Nanobody mutants against an FK506-binding protein

The target is an FK506-binding protein, a member of a family known for binding the drug FK506 and for catalyzing the isomerization of proline peptide bonds. The sequence used here may be a single domain of it.

Target sequence: MGGLIIEDLQEGFGKEAVKGKEITVHYTGWLENGTKFDSSLDRRQPLTITLGVGQVIKGWDEGFGGMKEGGKRKLTIPSEMGYGAHGAGGVIPPHATLIFEVELLKVYE

The binder is a nanobody of 114 residues, numbered sequentially along the chain shown.

Starting binder sequence: QVQLQESGGGLVQAGGSLRLSCAASGSYFFLSFYGWYRQAPGKQREFVAISMFGTTKEAGSVKGRFTISRDNAKNTVYLQMNSLEPEDTAVYYCNVILGDNIYWGQGTQVTVSA

A model of the two together, with the target as the first chain:
Amino acid sequence: MGGLIIEDLQEGFGKEAVKGKEITVHYTGWLENGTKFDSSLDRRQPLTITLGVGQVIKGWDEGFGGMKEGGKRKLTIPSEMGYGAHGAGGVIPPHATLIFEVELLKVYE
Amino acid sequence: QVQLQESGGGLVQAGGSLRLSCAASGSYFFLSFYGWYRQAPGKQREFVAISMFGTTKEAGSVKGRFTISRDNAKNTVYLQMNSLEPEDTAVYYCNVILGDNIYWGQGTQVTVSA
Repeated sequence: MGGLIIEDLQEGFGKEAVKGKEITVHYTGWLENGTKFDSSLDRRQPLTITLGVGQVIKGWDEGFGGMKEGGKRKLTIPSEMGYGAHGAGGVIPPHATLIFEVELLKVYE
Repeated sequence: QVQLQESGGGLVQAGGSLRLSCAASGSYFFLSFYGWYRQAPGKQREFVAISMFGTTKEAGSVKGRFTISRDNAKNTVYLQMNSLEPEDTAVYYCNVILGDNIYWGQGTQVTVSA
């Protein structure tokens, strides 16, 4: 998918995240200007999702592929893989590029 | 694919409280923003509150009188409305924003009498 930038910050060594698997992650999301809009770390509650099935924004479904447990990534997500032209109620501006740092904690069988 | 149903509206006297609920059904989604908007007679729909997990923002016009919250287990978002004023009279709509998509509920009427 064009425009998504994936930067491995730390390589993992455990199980690999693949489409259809449940994964548990920690994440922090920012706007390009550095404004944080959400973080699972602030809540001390990781998020468990099924990867690649549209439970999350498109940039996440594409951005975790190939990542291994213990890994960390920076995802730079163009607006068409994020919240698009409409944004989200003054929290996410229209056409916003999103920056996420994510940590893959667990991949389930 | 997502359906939203608001409830909890009604008639209340000024100074009173109401709690609106918005139950989401269909696909279960994360990294979604749930919002409350309202439209008074003769006015444009306006933002009231928005939430993504622990991040919330409320319109200045509700001045800390309204609080958005979520119950993830019930896939439901709430709007607690306290110290209601006649100017809060409107149809209140819930929405959910999933990436490029916005889904709206049908609305619930709130009427605040003097």

No binding was measured for this document: every structure and every effect described is a computed prediction.

In the starting model, all three CDR loops of the binder meet the target. From CDR1, Phe29 and Phe30 lie against target Gln55, and Phe30 also reaches target Leu47 and Ile49. Leu31 sits among target Tyr27, Val56, Ile57 and Trp60, while Phe33 contacts target Tyr83, Ala88, Val91 and Ile92. From CDR2, Ile50 meets target Ala88 and Gly89, Met52 meets Phe37 and Asp38, and Phe53 meets Arg43. From CDR3, Ile97 touches target Ala88 and Ile102 touches His86, which also receives backbone hydrogen bonds from Gly99 and Asp100.

Each mutant below is built on the template, meaning the best predicted binder so far. A mutation enters the template only when its mutant is predicted to bind better.

1. The first mutant carries I97L, in CDR3. In the template, Ile97 makes a small nonpolar contact with target Ala88. If I97L is introduced into the binder, binding to the target is predicted to weaken, so the template keeps Ile97. The modelled Leu97 still touches Ala88 and adds target Tyr83, and the binder's Lys57 gains target Gly90. However, Leu31 loses target Ile57, and Gly99 loses its backbone hydrogen bond to His86. Leucine is as large and as greasy as isoleucine, so the cost probably lies in these losses nearby.

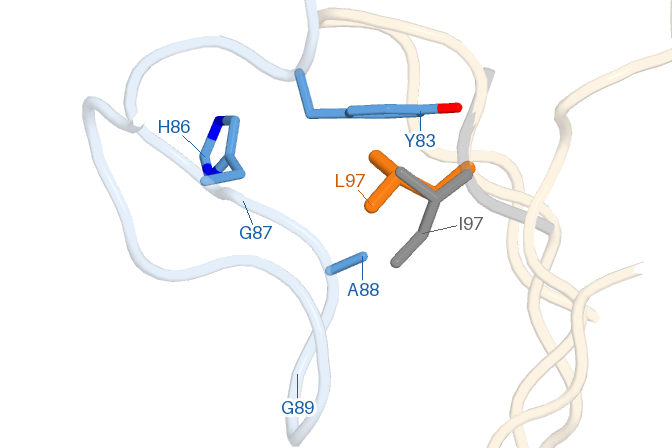
Close-up of I97L with target residues Tyr83, His86, Gly87, Ala88 and Gly89; the old side chain is gray, the new one orange and the target's residues blue. In every panel, a dashed line is a polar contact in that particular model; the description keeps to bonds found in a majority of the models.

2. The next mutant carries F33I, in CDR1. Phe33 has broad nonpolar contact with the target, touching Tyr83, Ala88, Val91 and Ile92. Applied to this binder, F33I is predicted to be strongly detrimental to binding the target, and Phe33 stays. The model no longer settles on a reliable placement for the mutant, so there are no new contacts to read. Isoleucine is nonpolar too, but it is smaller and has no aromatic ring, which may leave this contact underfilled.

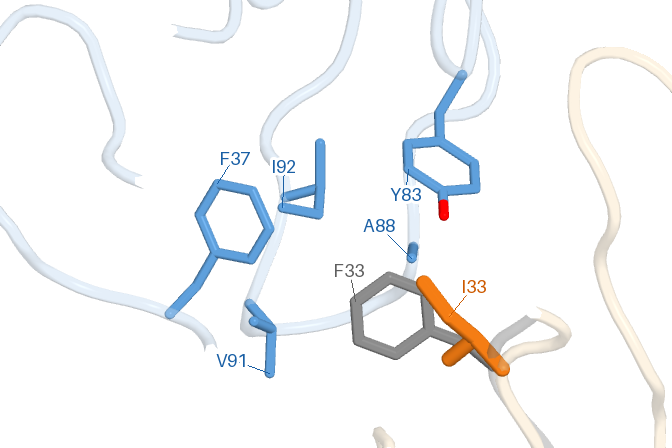
Close-up of F33I with target residues Phe37, Tyr83, Ala88, Val91 and Ile92.

3. This mutant combines Y28D and F30W in CDR1 with D100N in CDR3. Tyr28 only grazes target Gln55. Phe30 contacts target Leu47, Ile49 and Gln55 and shares a backbone hydrogen bond with Gln55, and Asp100 makes a backbone hydrogen bond to His86. Regarding the target, the triple mutant is predicted to be about as good a binder as the template, which is left unchanged. Trp30 keeps all the contacts of Phe30. Asn100 keeps the bond to His86 and adds a side-chain hydrogen bond to the backbone of target Glu80. Elsewhere, Phe29 loses Gln55 and Ile50 loses Gly89. Gains and losses may cancel, but the three effects cannot be separated.

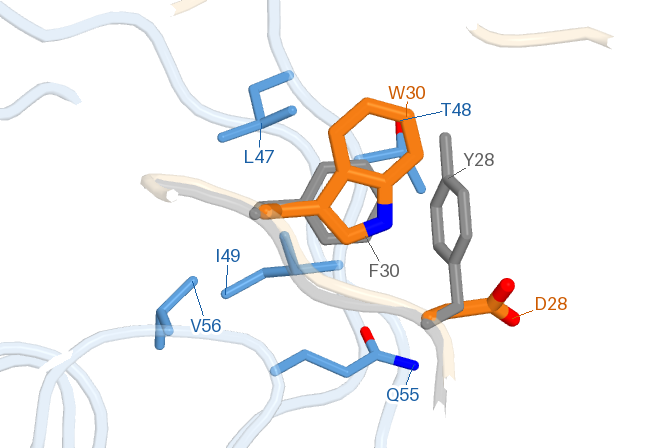
Close-up of F30W and Y28D with target residues Leu47, Thr48, Ile49, Gln55 and Val56.

4. Here the mutation is G99T, in CDR3. Gly99 has no side chain and meets the target through a backbone hydrogen bond to His86. G99T against this target: unfavorable, according to the prediction, and glycine is retained. Thr99 gains contact with target Met81, backbone hydrogen bonds with Gly82 and Gly84, and a side-chain hydrogen bond to the backbone of Gly82. The bond to His86 is gone, along with the contacts of Phe29 with Gln55, Leu31 with Ile57 and Ile50 with Gly89. A likely reading is that the added bulk shifts the loop, at a cost the new bonds do not repay.

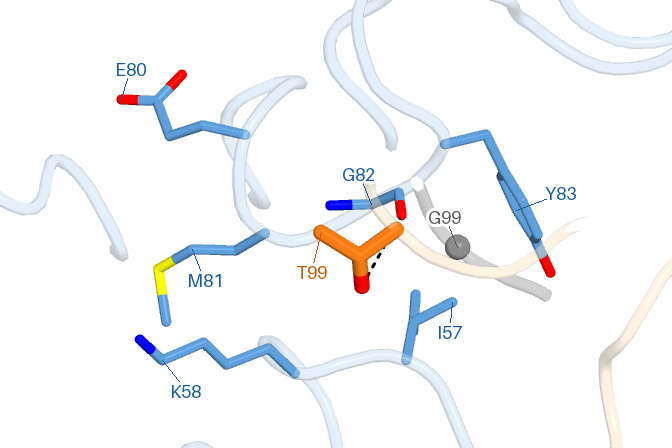
Close-up of G99T with target residues Ile57, Lys58, Glu80, Met81, Gly82 and Tyr83.

5. This mutant joins F29A and L31I in CDR1 with D100E in CDR3. Phe29 rests on target Gln55. Leu31 touches target Tyr27, Val56, Ile57 and Trp60 and makes a backbone hydrogen bond to Tyr83, while Asp100 makes one to His86. If F29A, L31I and D100E are introduced together, binding to the target is predicted to weaken greatly, and none of them is kept. No trustworthy placement emerges from the model. F29A removes a large aromatic side chain, which could well hurt, but nothing here shows which mutation is responsible.

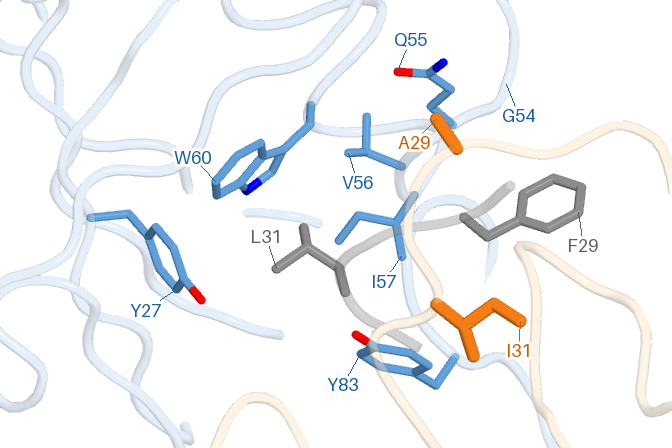
Close-up of L31I and F29A, with the mutant laid onto the earlier design's pose, and target residues Tyr27, Gly54, Gln55, Val56, Ile57, Trp60 and Tyr83.

6. The mutation is G54S, in CDR2. Gly54 comes close to target Asp38 and Arg43 but hardly contacts them. Applied to this binder, G54S is predicted to be beneficial for binding the target, so the template now carries Ser54. In the model, Ser54 rests against target Arg43. Serine supplies a small polar side chain where glycine has none, and that probably accounts for the added contact.

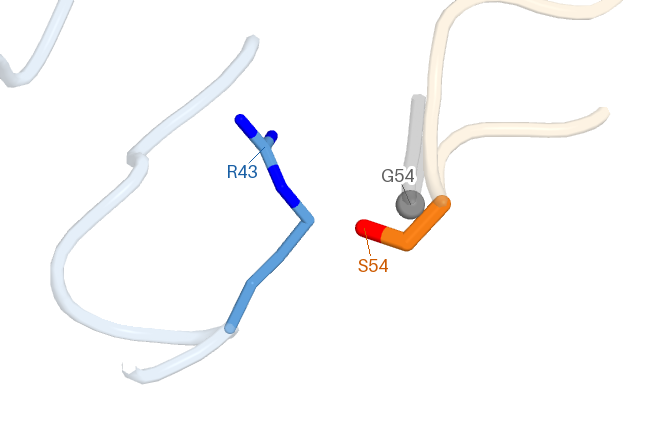
Close-up of G54S with target residue Arg43.

7. On the template with Ser54, this mutant carries L31Y, in CDR1. Leu31 still touches target Tyr27, Val56, Ile57 and Trp60, with its backbone bonded to Tyr83. Regarding the target, the L31Y mutant is predicted to be a worse binder than the template, which keeps Leu31. Tyr31 contacts only target Leu47. Met52 gains Val91, but Phe30 loses its backbone hydrogen bond with Gln55, and Thr55 loses its side-chain hydrogen bond to the backbone of Phe37. The larger, more polar tyrosine seems to give up more nonpolar contact than it wins back.

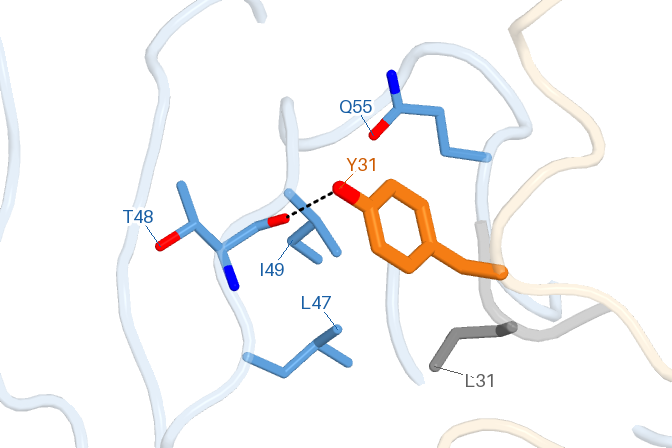
Close-up of L31Y, with the old binder laid onto the new pose, and target residues Leu47, Thr48, Ile49 and Gln55.

8. This mutant brings L31Y together with T55S in CDR2 and D100E in CDR3. Leu31 has the contacts just described, Thr55 bonds through its side chain to the backbone of target Phe37, and Asp100 lies near target Glu80 and His86 with little firm contact. L31Y, T55S and D100E against this target: favorable, according to the prediction, and all three join Ser54 in the template. Tyr31 now contacts target Thr48, Ile49 and Gln55, and its side chain bonds to the backbone of Thr48. Ser55 bonds to target Asp38 through both backbone and side chain. Glu100 touches Glu80 and makes a backbone hydrogen bond to His86. Tyr28 gains Gln55, Tyr37 a side-chain bond to the backbone of Gly89, and Phe47 contact with Gly90, while Phe30 loses Ile49 and Gln55. Since L31Y alone was predicted to be worse, the gain appears to need T55S, D100E or both.

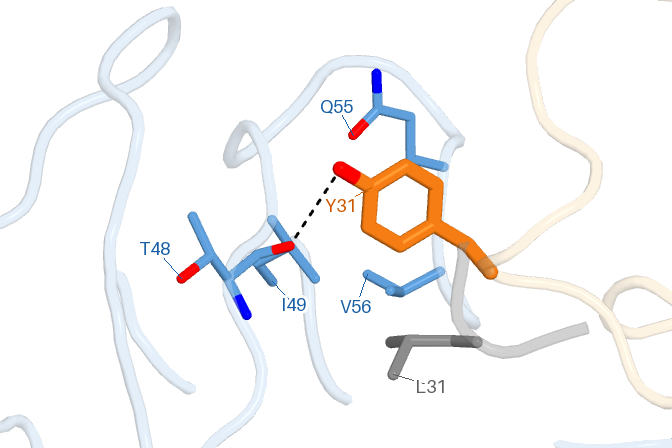
Close-up of L31Y, with the old binder laid onto the new pose, and target residues Thr48, Ile49, Gln55 and Val56.

9. The mutations are Y31W in CDR1 with L98S and G99Q in CDR3. Tyr31 has the contacts it gained in the previous mutant, Leu98 only skims target Gln55, and Gly99 makes its backbone hydrogen bond to His86. If Y31W, L98S and G99Q are introduced together, binding to the target is predicted to weaken, and the template stands. Trp31 touches target Leu47, Thr48 and Gln55 but loses the hydrogen bond to Thr48. Ser98 makes only faint contact with Tyr83 and His86, and Gln99 meets Ile57 but loses the bond to His86. Losing two hydrogen bonds may contribute, though no single mutation can be blamed.

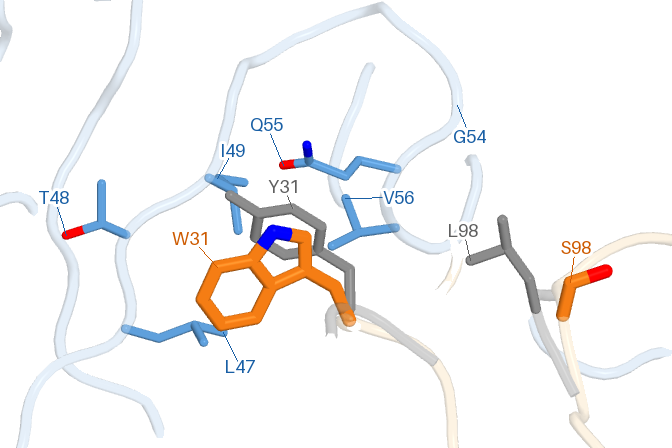
Close-up of Y31W and L98S with target residues Leu47, Thr48, Ile49, Gly54, Gln55 and Val56.

10. This mutant carries Y28T, in CDR1. Tyr28 lies against target Gln55 at the edge of the interface. Applied to this binder, Y28T is predicted to be roughly neutral for binding the target, and Tyr28 stays. Thr28 has no lasting contact with the target, while Tyr31 gains Leu47. The smaller side chain gives up one contact, which probably carried little weight.

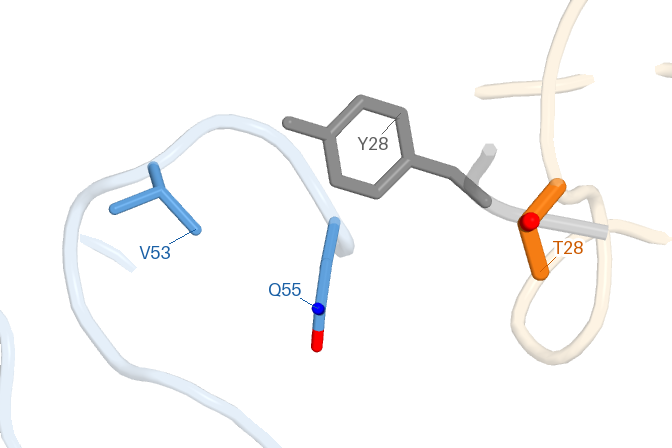
Close-up of Y28T with target residues Val53 and Gln55.

11. The mutation is Y31H, in CDR1. Tyr31 contacts target Thr48, Ile49 and Gln55 and has a side-chain hydrogen bond to the backbone of Thr48. Regarding the target, the Y31H mutant is predicted to be about as good a binder as the template, which keeps tyrosine. His31 retains the bond to Thr48 and the contacts with Ile49 and Gln55, and adds a hydrogen bond to Gln55. Glu100 also gains contact with target Gly84. Histidine is likewise aromatic and able to hydrogen bond, which likely explains the near tie.

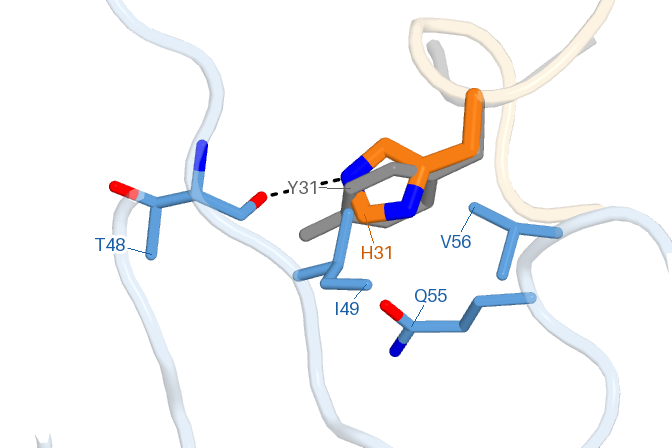
Close-up of Y31H with target residues Thr48, Ile49, Gln55 and Val56.

12. Here the mutation is G99E, in CDR3. Gly99 still offers only its backbone hydrogen bond to target His86. G99E against this target: unfavorable, according to the prediction, and glycine is kept. Glu99 skims several target residues, among them Val56, Lys58 and Tyr83, without a firm contact. The bond to His86 disappears, and Tyr28 loses Gln55. As with G99T, a side chain here probably crowds the loop, and the charge finds no clear partner.

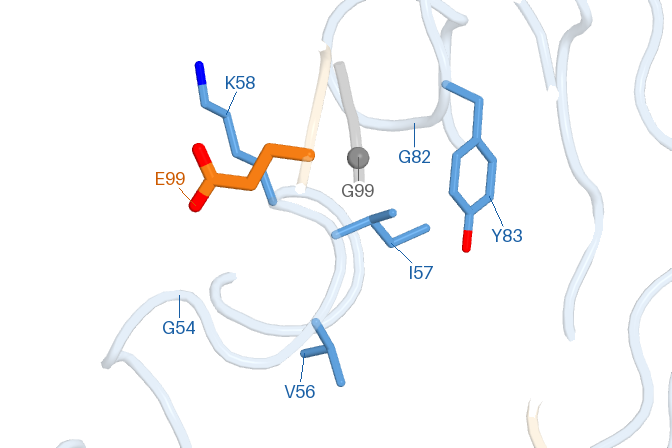
Close-up of G99E with target residues Gly54, Val56, Ile57, Lys58, Gly82 and Tyr83.

13. This mutant carries F33D, in CDR1. In the current template, Phe33 lies against target Tyr83 and Ala88. If F33D is introduced into the binder, binding to the target is predicted to weaken, and phenylalanine stays. Asp33 forms a hydrogen bond to Tyr83, and Ser54 gains a backbone bond to Arg43. Against that, Ser54 loses its hydrogen bond to Tyr27, Gly99 its bond to His86, and Tyr28 its contact with Gln55. A small charged group is probably a poor substitute for an aromatic ring in a largely nonpolar spot.

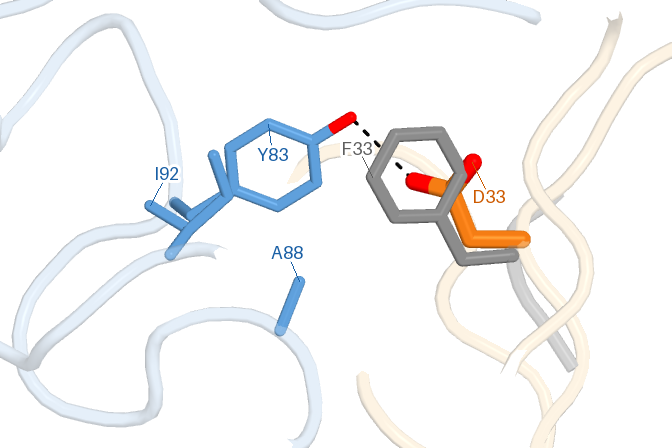
Close-up of F33D with target residues Tyr83, Ala88 and Ile92.

14. The mutation is Y28Q, in CDR1. Tyr28 again rests on target Gln55. Applied to this binder, Y28Q is predicted to be close to neutral for binding the target, and the template does not change. Gln28 keeps no steady contact with the target. As with Y28T, the lost contact seems to matter little.

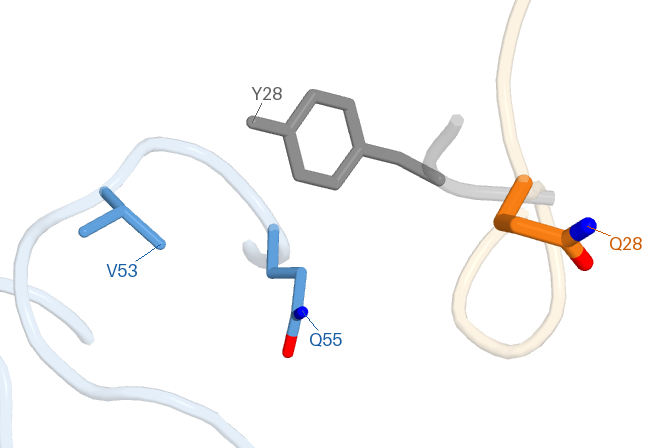
Close-up of Y28Q with target residues Val53 and Gln55.

15. This mutant carries F53L, in CDR2. Phe53 contacts target Tyr27 and Leu47, and its backbone hydrogen bonds to Asp38. Regarding the target, the F53L mutant is predicted to be a better binder than the template, so Leu53 is carried forward. Leu53 keeps the backbone bond to Asp38 and now touches target Trp60. Tyr31 gains Leu47, and Tyr37 gains contact with Gly89. The smaller leucine may let its neighbors settle closer, but the contacts alone do not fully explain the gain.

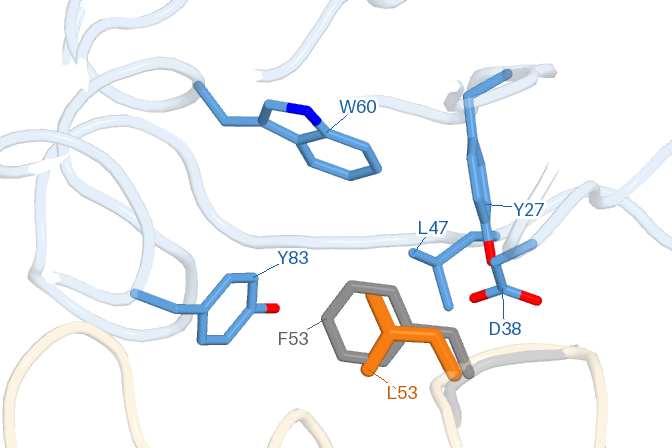
Close-up of F53L with target residues Tyr27, Asp38, Leu47, Trp60 and Tyr83.

16. The mutation is S54D, in CDR2. Ser54 makes backbone hydrogen bonds to target Tyr27 and Asp38 and a side-chain bond to Tyr27. S54D against this target: strongly unfavorable, according to the prediction, and serine stays. Asp54 forms a salt bridge with target Arg43, and Leu53 gains Leu47. Yet the bonds of Ser54 are lost, as are the backbone bonds of Leu53 and Ser55 to Asp38 and the contact of Ile50 with Val91. A negative charge near target Asp38 is probably repelled, and the salt bridge does not make up for it.

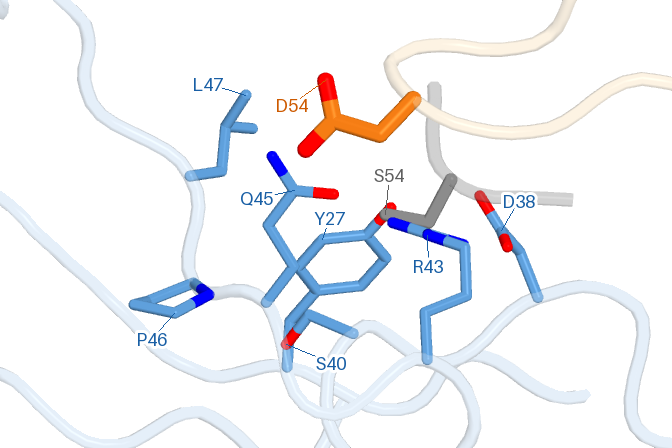
Close-up of S54D with target residues Tyr27, Asp38, Ser40, Arg43, Gln45, Pro46 and Leu47.

17. This mutant combines S54T in CDR2 with G99L and I102Q in CDR3. Ser54 bonds to target Tyr27 and Asp38, Gly99 bonds through its backbone to His86, and Ile102 packs against His86. If S54T, G99L and I102Q are introduced together, binding to the target is predicted to weaken greatly, and all three are dropped. Thr54 forms hydrogen bonds with Tyr27, Asp38, Ser39 and Arg43 and touches Ser40. Leu99 meets Val56 but loses the bond to His86, which Gln102 now hardly touches. The CDR3 losses around His86 are a plausible cause, though the mutations are not separated.

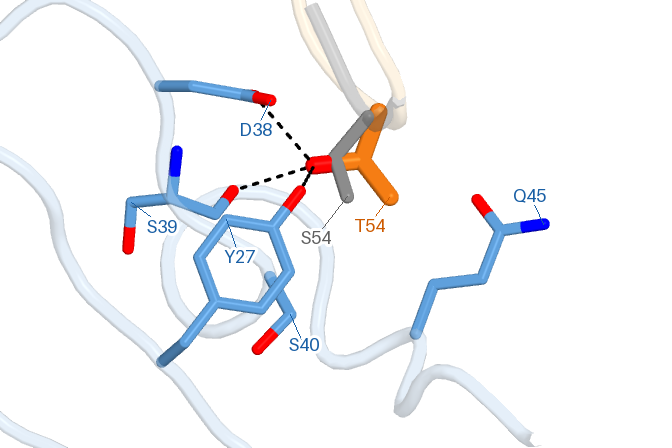
Close-up of S54T with target residues Tyr27, Asp38, Ser39, Ser40 and Gln45.

18. The mutations are F33M in CDR1, I50G in CDR2 and G99H in CDR3. Phe33 touches target Tyr83 and Ala88, Ile50 touches Val91, and Gly99 has its backbone bond to His86. Applied to this binder, the three together are predicted to be severely detrimental to binding the target, and the template stands. The model gives no dependable placement. The mutant loses an aromatic ring and a nonpolar side chain and adds bulk at Gly99, any of which could contribute.

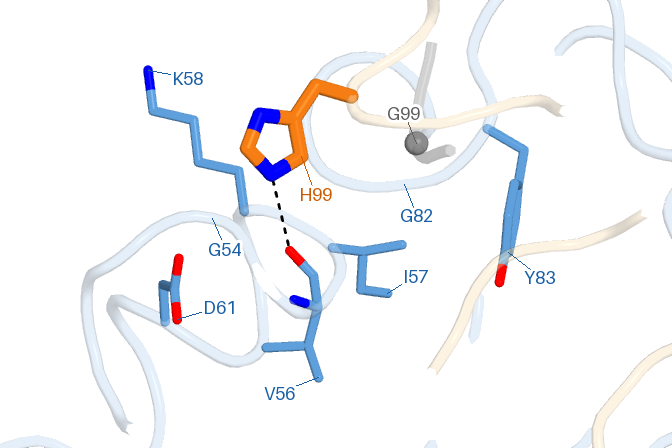
Close-up of G99H with target residues Gly54, Val56, Ile57, Lys58, Asp61, Gly82 and Tyr83.

The best predicted binder is therefore the F53L mutant, which carries L31Y, F53L, G54S, T55S and D100E. It is predicted to bind far better than the starting design.

Final binder sequence: QVQLQESGGGLVQAGGSLRLSCAASGSYFFYSFYGWYRQAPGKQREFVAISMLSSTKEAGSVKGRFTISRDNAKNTVYLQMNSLEPEDTAVYYCNVILGENIYWGQGTQVTVSA

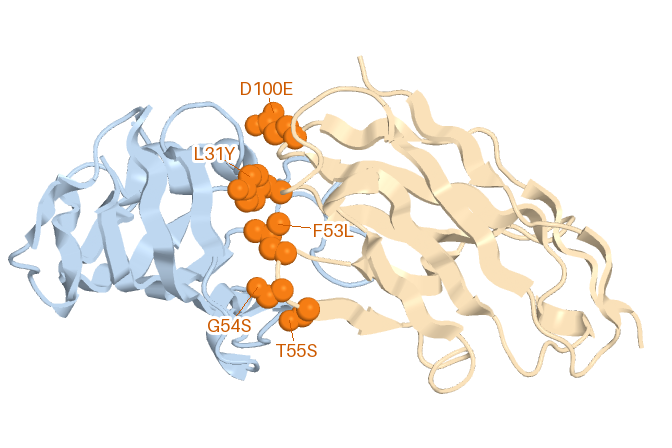
The whole final complex, with the target pale blue, the binder pale orange, and the side chains that differ from the start shown as orange spheres.

What this target wants from a binder, as far as the predictions go, is a nonpolar center framed by well-placed hydrogen bonds. Position 33 calls for phenylalanine against target Tyr83 and Ala88: isoleucine and aspartate each weaken predicted binding, and methionine appears only in a failed combination. Position 97 favors isoleucine over leucine.

Position 99 favors glycine, whose backbone bonds to target His86. Threonine and glutamate are each predicted to be worse there, and glutamine, leucine and histidine occur only in combinations that also lose. Ile102 packs on the same histidine, but its replacement was never tested alone.

In CDR2, the predictions favor a small polar serine at position 54, near target Tyr27, Asp38 and Arg43. They advise against aspartate there, even though it forms a salt bridge; threonine is less certain, having been tried only alongside other changes. Leucine is preferred to phenylalanine at position 53.

Position 31 depends on its surroundings. Tyrosine is predicted to hurt alone but to help alongside Ser55 and Glu100, whose separate shares remain unknown, and histidine then serves about as well. Position 28 is tolerant: threonine and glutamine change little, so effort is better spent elsewhere.

Overall, the predictions favor keeping the aromatic ring at 33 and the bare glycine at 99, and adding small polar groups beside target Asp38 rather than negative charge. They also warn that a new contact, even a salt bridge, is no gain if it costs the hydrogen bonds around it.